Side-chain replacements in a minibinder against a DUF7344 protein

The target was a DUF7344 domain-containing protein from Haloarculaceae.

Target sequence: MTNDRSTMELEAAVGQGNESVSPAVAEVLSEPYNRYVLRYLHEHPTARVEELVDVVFGAEVAESDSVATPANREPVCFSLRNTVLPELDERDYVDFDPDEQTVARADVPEDAFTAMGIDE

Starting binder sequence: SREEVKRLVREVEKKLAIFMYLLYRDGDPEDRDLIKELRELFDALSYYEEEDDEEKMREYIEKAEEVLEKNRKKIEELYEKYLKEKKKQ

Predicted starting complex, target first:
């Protein structure tokens, strides 16, 4: 079930150029952790999982005005390793190497970055 | 009181998490050791909060505040850069 707040945030980001956004891309971008990971990997094409955990947790703390902000990094780490990164890897948006605990940006659709307001 | 100390732990943890995030965004490889130090302070604060160890919580609050104060100008510069980049989006 999608959080209404997450849906509203996606609609705001997408509304500026949404005519080319595919439903698959829109689904990925509806989840905040997916957005934080992909935004970071746009500027930093490779990263260690430990780095991404710190980045996603810090981004959520810095950008959230919600009482539901996580109190620690464990839920973020669990979500990244078990849900976020495997699903992005399955879609070929990233190359997730669980043995090396590394992630590399792969075939992210151009409309995903455009929908997040990223030029280039 | 113990409740007041736990509130201070959470405030310091937020500052540590944000600073680590700003350092990652900046991408300076010379900050690798600083990021590790910040993570270790964060983890220690979380551990002692769960243990209800008030003496250790106060000790690590002080340690974390010293590191944050030592880097005050860098934090301010990176945070202003972050706010400018966020406005452009």
């Amino acid at each position: 079930m999608t959080n209404d707040r997450s849906t509203m945030e996606l609609e705001a980001a997408v509304g500026q150029g949404n005519e080319s956004v595919s439903p698959a891309v829109a689904e990925v971008l509806s989840e905040p952790y997916n957005r934080y990971v992909l935004r970071y990997l746009h500027e930093h094409p490779t990263a260690r999982v430990e780095e991404l955990v710190d980045v996603v947790f810090g981004a959520e703390v810095a950008e959230s005005d919600s009482v539901a902000t996580p109190a620690n990094r464990e839920p973020v780490c669990f979500s990244l390793r078990n849900t976020v990164l495997p699903e992005l890897d399955e879609r070929d948006y990233v190359d997730f190497d669980p043995d090396e605990q590394t992630v590399a940006r792969a075939d992210v659709p151009e409309d995903a970055f455009t929908a997040m307001g990223i030029d280039e | 009181s113990r409740e007041e100390v736990k509130r201070l732990v959470r405030e310091v943890e937020k500052k540590l998490a944000i600073f680590m995030y700003l350092l990652y965004r900046d991408g300076d490889p010379e900050d690798r050791d600083l990021i590790k130090e910040l993570r270790e302070l964060f983890d220690a604060l979380s551990y002692y909060e769960e243990e209800d160890d008030e003496e250790k919580m106060r000790e690590y609050i002080e340690k974390a505040e010293e590191v944050l104060e030592k880097n005050r100008k860098k934090i301010e510069e990176l945070y202003e850069k972050y706010l400018k980049e966020k406005k452009k989006q």

Nothing was measured in the laboratory: all structures and effects on binding are computed predictions.

1. R10E + I18V was predicted to be advantageous and became the current lead. Position 10, in binder helix 1, had no lasting target contact with either side chain. V18, in the same helix, lay against target V61 and A62 as isoleucine had, so a smaller branched residue apparently sufficed for this nonpolar patch. Elsewhere, binder Q89 lost its hydrogen bond to target R39. These contacts did not explain the gain.

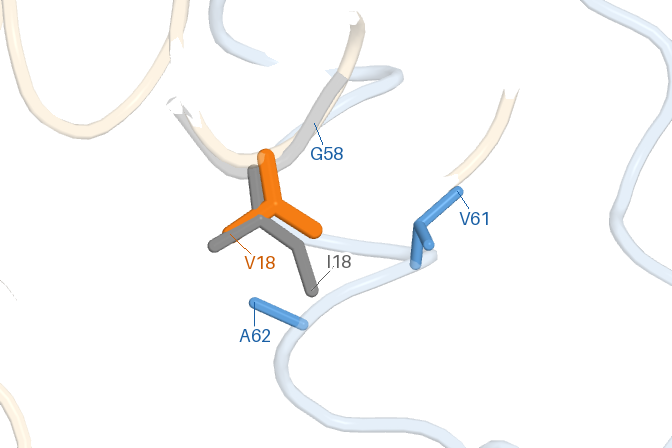
I18V beside target G58, V61 and A62, with the old side chain in gray, the new one in orange and target residues in blue. Each close-up shows one of several predicted models, with close polar atoms joined by dashes; the text goes by what most predictions agree on, which may be fewer bonds.

2. Y24F + D43L was predicted to destabilize the complex severely and was discarded. In helix 1, Y24 had rested against target Y40, E51, D54 and V55 and hydrogen-bonded to D54, while D43 in helix 2 had only grazed target R73. The mutant could not be placed reliably on the target. Removal of the tyrosine hydroxyl was a plausible cause, although D43L may have contributed.

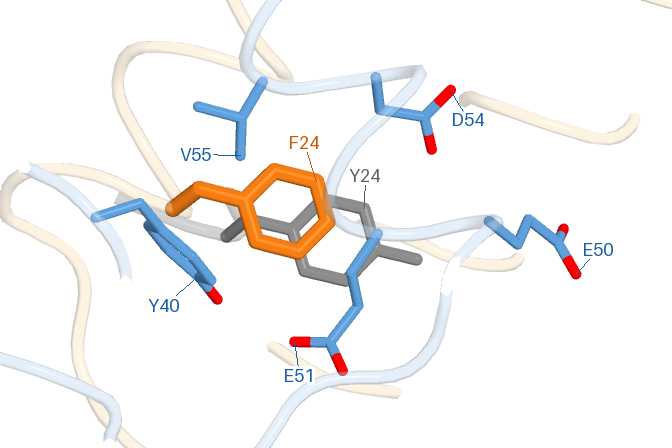
Y24F with target Y40, E51, D54 and V55.

3. Y82R, in helix 3, was predicted to be damaging, so the tyrosine stayed. Y82 had packed against target A62, whereas arginine made only glancing contact with A62 and E63. A ring probably covered the alanine methyl group better than a flexible, charged chain did, and no salt bridge to E63 formed in compensation.

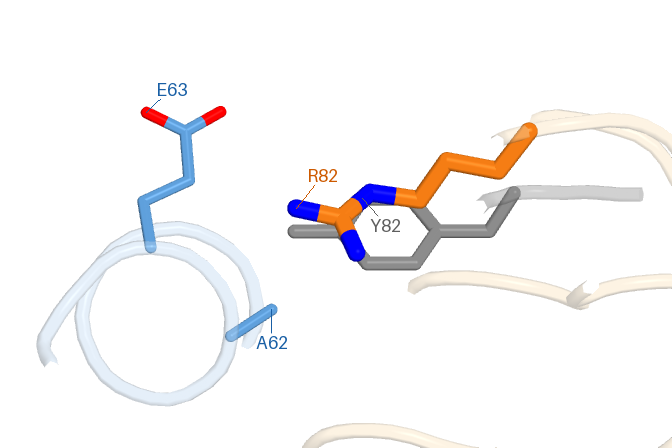
Y82R next to target A62 and E63.

4. K14R + D43G was predicted to be tolerated, without a gain that would displace the current lead. K14 in helix 1 had touched target V61 and hydrogen-bonded to the backbone of S66. Arginine kept the V61 contact, reached target V67 and A71, and bonded to the V67 backbone instead. G43 gave up a marginal contact with target R73. Wider coverage of the target loop thus brought no net benefit in this pairing.

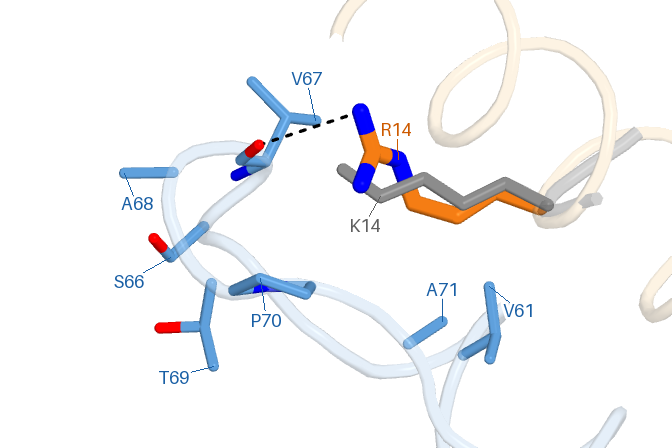
K14R with target V61 and the loop from S66 to A71.

5. For Y21R + R25N, the prediction was strong destabilization, and the mutant was dropped. Y21 in helix 1 had lain across target V55, G58, A59 and A62, and binder R25, a turn further on, had brushed target H44. No dependable binding arrangement emerged afterwards. The small, nonpolar residues beneath Y21 probably suited a flat ring better than a charged group, though Y21R was not tested alone.

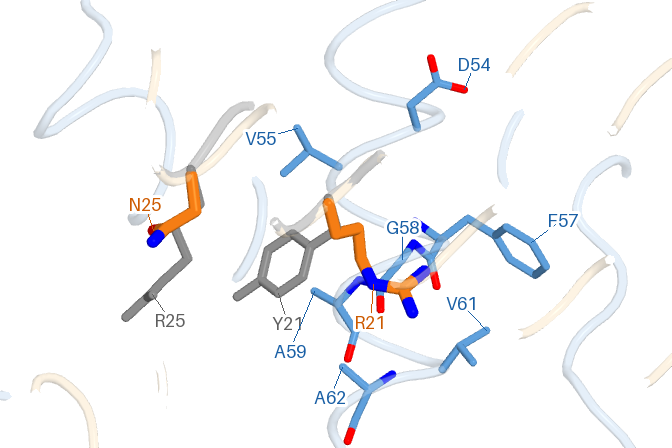
Y21R + R25N laid onto the earlier design's pose, near target V55, G58, A59 and A62.

6. R39M + Y82F was predicted to be highly damaging and was not retained. Binder R39, in helix 2, had formed salt bridges with target E50 and D54, despite lying near the positive target R73. Methionine instead touched target E51, while F82 contacted target A62 and E63. The binder shifted: its Y24 left target D54, its Y21 left V55, and its D43 approached the like-charged D54. New hydrogen bonds from binder Y21 and K86 to target E63 did not make up the loss. The salt bridges may have held the binder in register, but the replacements were not separated.

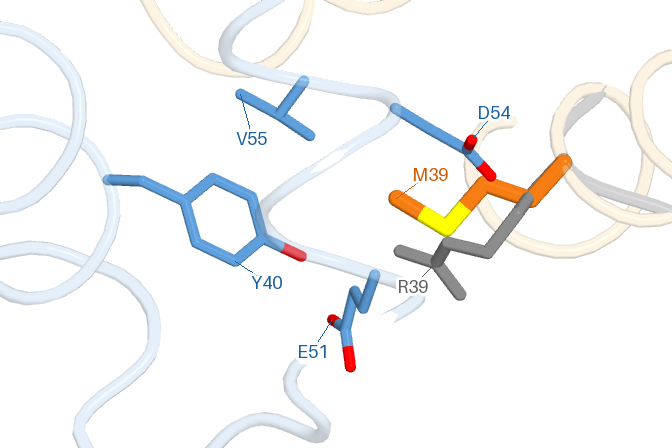
R39M near target Y40, E51, D54 and V55, with the old binder laid onto the new pose.

7. Y24R was predicted to stabilize the complex and was carried forward. Arginine preserved the packing against target E51 and V55, gave up contact with Y40, and exchanged the tyrosine's hydrogen bond to D54 for a salt bridge. As the only replacement, it accounted for the gain. Its long chain probably kept useful packing while bringing a guanidinium group to an acidic part of the target.

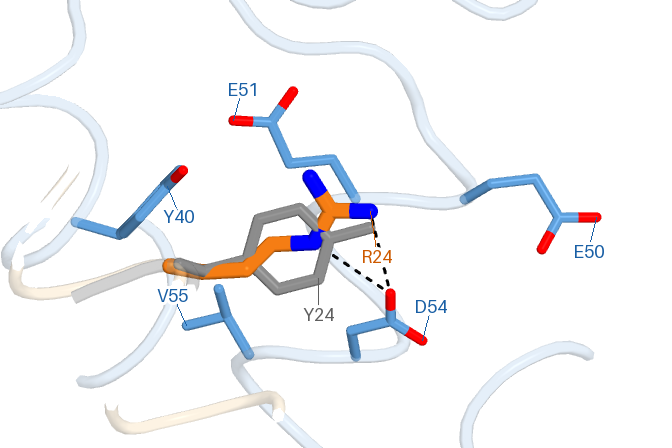
Y24R among target Y40, E50, E51, D54 and V55.

8. Y21K + R24T was predicted to be severely damaging, leaving the current lead in place. The mutant's position on the target was too uncertain for contacts to be assigned. Lysine put a charge where the ring had covered target V55, G58, A59 and A62, and threonine was short, neutral and unable to reproduce the salt bridge to target D54. Either change could have been responsible.

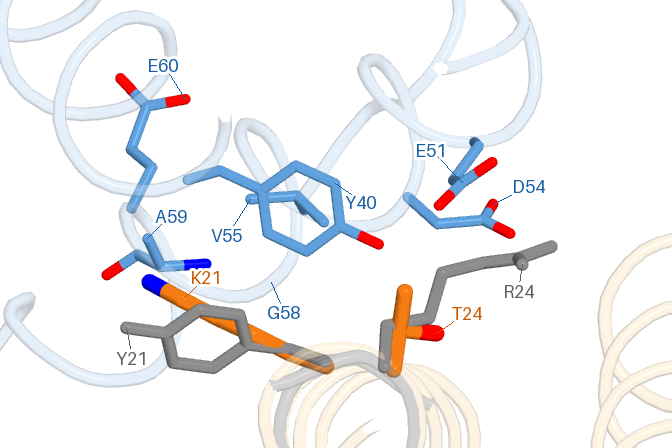
Y21K + R24T superposed on the earlier design's pose, with target E51, D54, V55, G58 and A59.

9. With R39Q + Q89F, the complex was predicted to be greatly destabilized, and neither replacement was kept. In the current lead, binder R39 formed a salt bridge with target D54. The binder's terminal Q89 touched target G117 and was again hydrogen-bonded to the target's own R39. The mutant yielded no trustworthy docked structure. Glutamine lacks the charge for the salt bridge and phenylalanine lacks a hydrogen-bonding side chain, so both losses may have mattered.

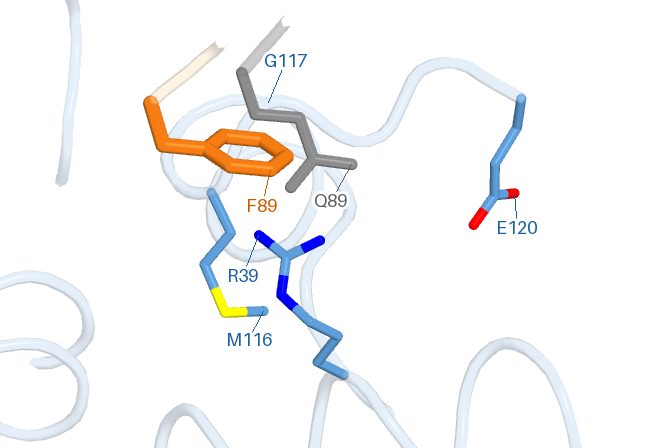
Q89F with target R39, M116, G117 and E120.

10. Q89V alone was predicted to be damaging and was set aside. Valine made no persistent contact, losing both the hydrogen bond to target R39 and the packing against target G117. This suggested that the binder's C-terminus contributed in the current lead, probably because glutamine had the reach and polarity that valine lacked.

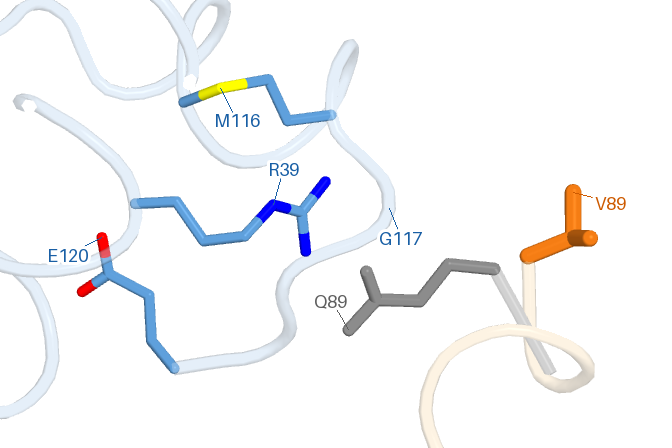
Q89V shown with target R39, M116, G117 and E120.

11. The mutant Y21M + R24K was predicted to destabilize the complex sharply and was rejected. M21 still met target V55 and G58 but no longer covered A59 and A62. K24 retained the salt bridge to target D54 and the packing against E51 and V55, and binder Y82 and K86 gained polar interactions with target E63. Reduced coverage at position 21 or loss of the guanidinium group may have mattered, but the contacts did not account for so large a decline.

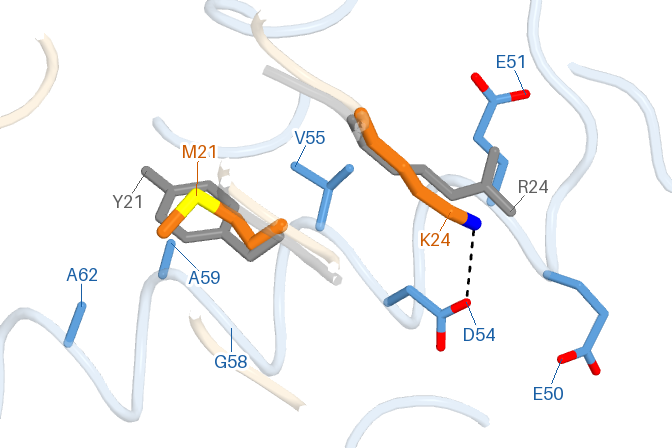
Y21M + R24K beside target E51, D54, V55, G58, A59 and A62.

12. E13K + M20I, both in helix 1, was predicted to be advantageous and took over as the current lead. E13 had only skimmed target A71, whereas lysine packed against it and hydrogen-bonded to its backbone. Isoleucine likewise turned a faint contact with target D54 into steady packing. Binder E10 also gained a hydrogen bond to the target A71 backbone. Firmer contact at these previously loose sites probably explained the gain, though neither replacement could be credited alone.

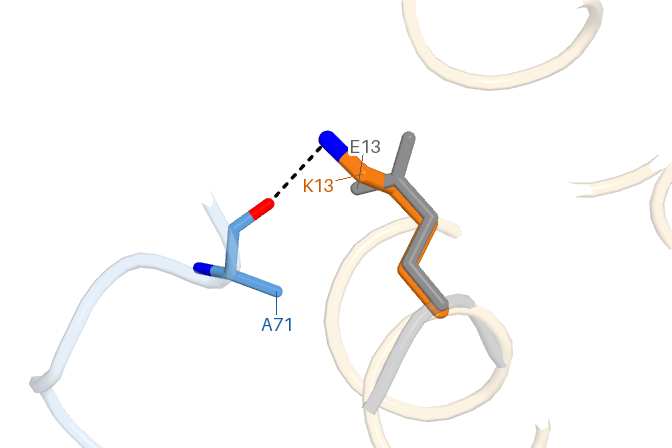
E13K next to target A71.

13. A17S + F42L was predicted to destabilize the complex and was not adopted. S17 in helix 1 still met target F57, and L42 in helix 2 still met target F57 and R73. Binder K13, R39 and Y82 gained contacts with target N72, R73 and E63, respectively. However, binder E10 and K14 lost hydrogen bonds to the target loop backbone, and K13 no longer packed against A71. A polar serine and a smaller, nonaromatic leucine may together have made a poorer seat for the target F57 ring.

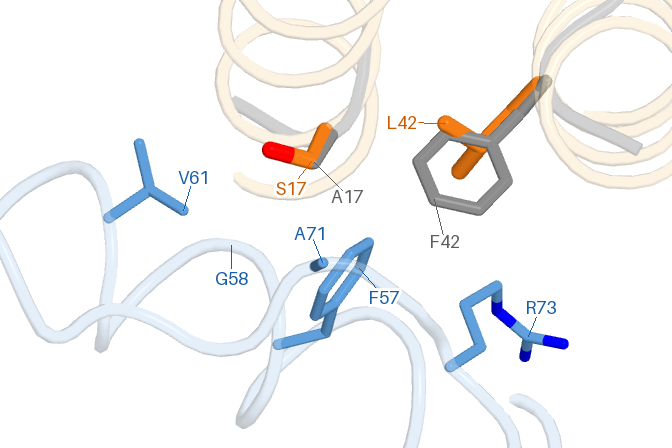
A17S + F42L around target F57, G58, V61, A71 and R73.

14. R32A + K36A was predicted to be neutral, and the current lead stood. Neither helix 2 position had sustained contact with the target before or after replacement. Their long, positive side chains therefore appeared to contribute little to the modelled interface.

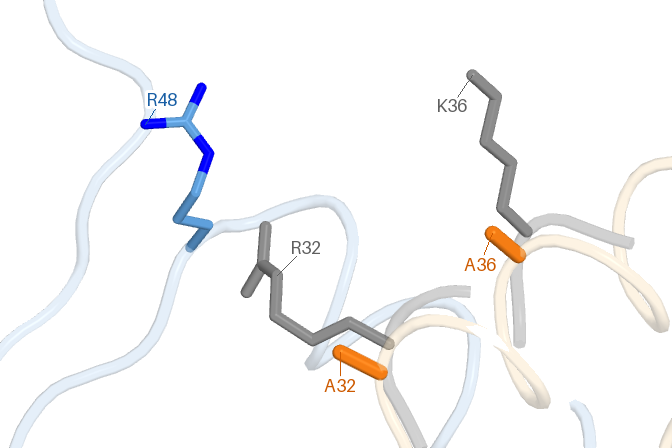
R32A + K36A with target R48.

15. R24H was predicted to be tolerated but no better, so arginine remained. Histidine exchanged the salt bridge to target D54 for a hydrogen bond, packed against target Y40, E51, D54 and V55, and bonded through its backbone to target H44. A salt bridge was evidently not essential here; broader packing and hydrogen bonding may have compensated.

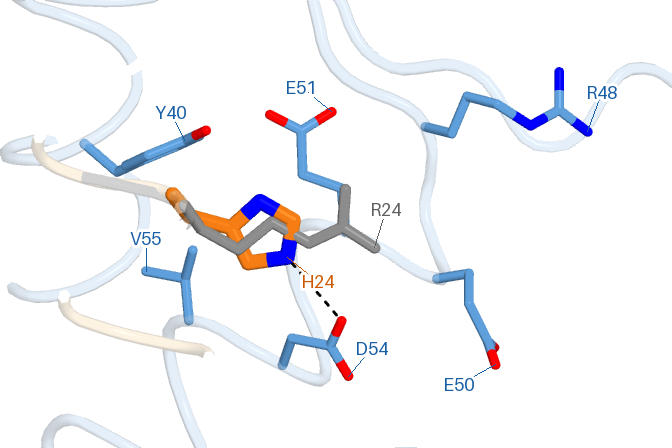
R24H among target Y40, E51, D54 and V55.

16. For V18R + R25V, a damaging effect was predicted, and the mutant was discarded. V18 had packed against target V61 and A62, but arginine scarcely reached A62. Position 25 lost its backbone hydrogen bond to target H44, leaving only light contact with Y40 and H44, and binder K13 lost its packing against target A71. A charged residue probably fitted the nonpolar patch poorly, although its effect could not be separated from that of R25V.

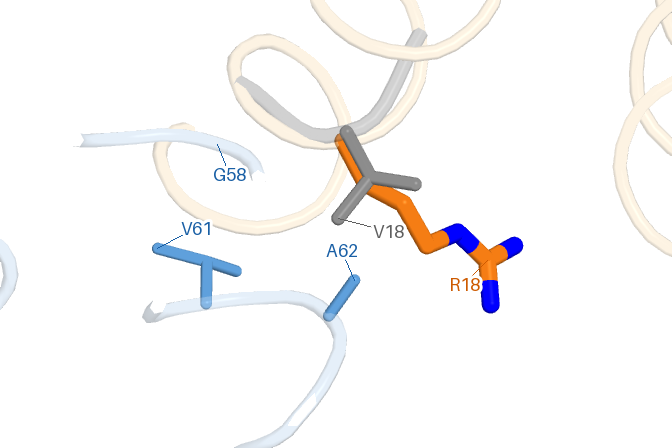
V18R beside target G58, V61 and A62.

17. A17G + Y21M was predicted to leave the stability of the complex about unchanged and was not carried forward. Glycine traded alanine's packing against target F57 for faint contacts with D54, F57 and G58. Methionine again covered only target V55 and G58. Binder R39 gained packing against target R73 and binder Y82 bonded to target E63, while Q89 lost its bond to target R39. The tolerance of M21 here pointed toward R24K, or its combination with Y21M, as the difficulty in mutant 11, although the backgrounds differed.

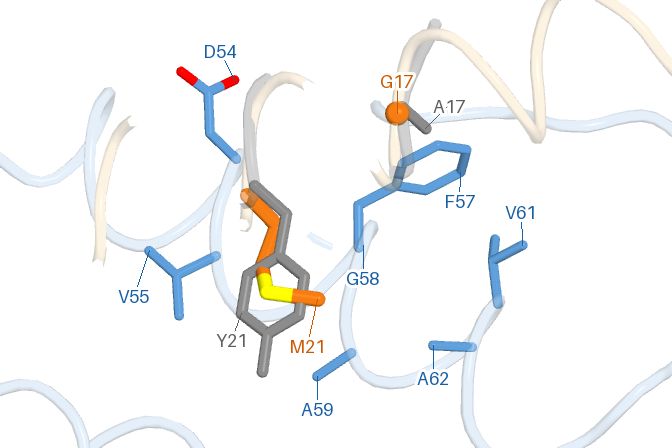
A17G + Y21M with target D54, V55, F57, G58, A59 and A62.

18. Y21F was predicted to be tolerated, and the current lead was kept. Phenylalanine lay across target V55, G58 and A59, losing only the contact with A62. The tyrosine hydroxyl thus seemed dispensable, consistent with a mainly nonpolar role for this position.

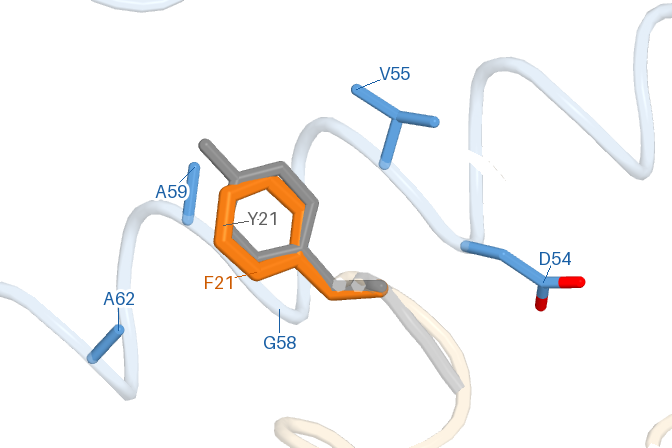
Y21F alongside target D54, V55, G58, A59 and A62.

The best design overall was mutant 12, which carried R10E + E13K + I18V + M20I + Y24R relative to the start. It was predicted to be far better than the starting binder, and its interface was modelled with confidence.

Final binder sequence: SREEVKRLVEEVKKKLAVFIYLLRRDGDPEDRDLIKELRELFDALSYYEEEDDEEKMREYIEKAEEVLEKNRKKIEELYEKYLKEKKKQ

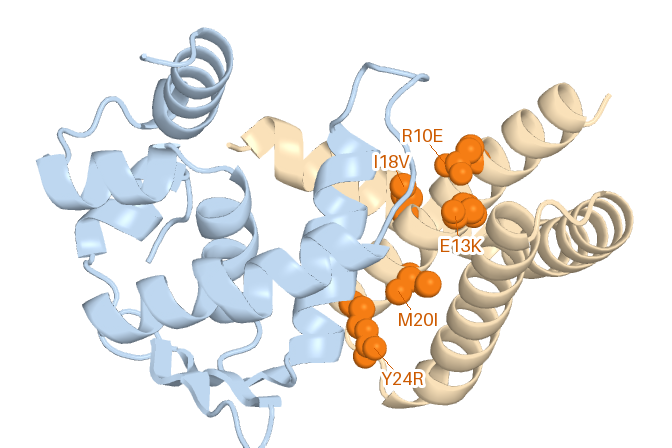
The whole final complex, with the target in pale blue, the binder in pale orange and side chains that differ from the start as orange spheres.

Overall, the predictions favored a binder whose helix 1 laid uncharged side chains along the target helix from V55 to A62. Binder position 21 accepted tyrosine or phenylalanine, and methionine in one combination. Valine suited position 18, against target V61 and A62, while binder A17 and F42 accommodated target F57.

Beside this surface, the acidic target residues E50, E51 and D54 were best served by arginine at binder position 39 and arginine or histidine at position 24, with I20 packing nearby. At the edges, the favored design used E10, K13 and K14 to hydrogen-bond to the target loop backbone between V67 and A71, an aromatic Y82 to cover target A62, and a polar Q89 to reach target R39.

The predictions argued directly against arginine at binder position 82 and valine at 89. On the less certain evidence of paired replacements, they also favored avoiding positive charge at 18 or 21, neutral residues at 39, phenylalanine, threonine or lysine at 24, and serine at 17 together with leucine at 42.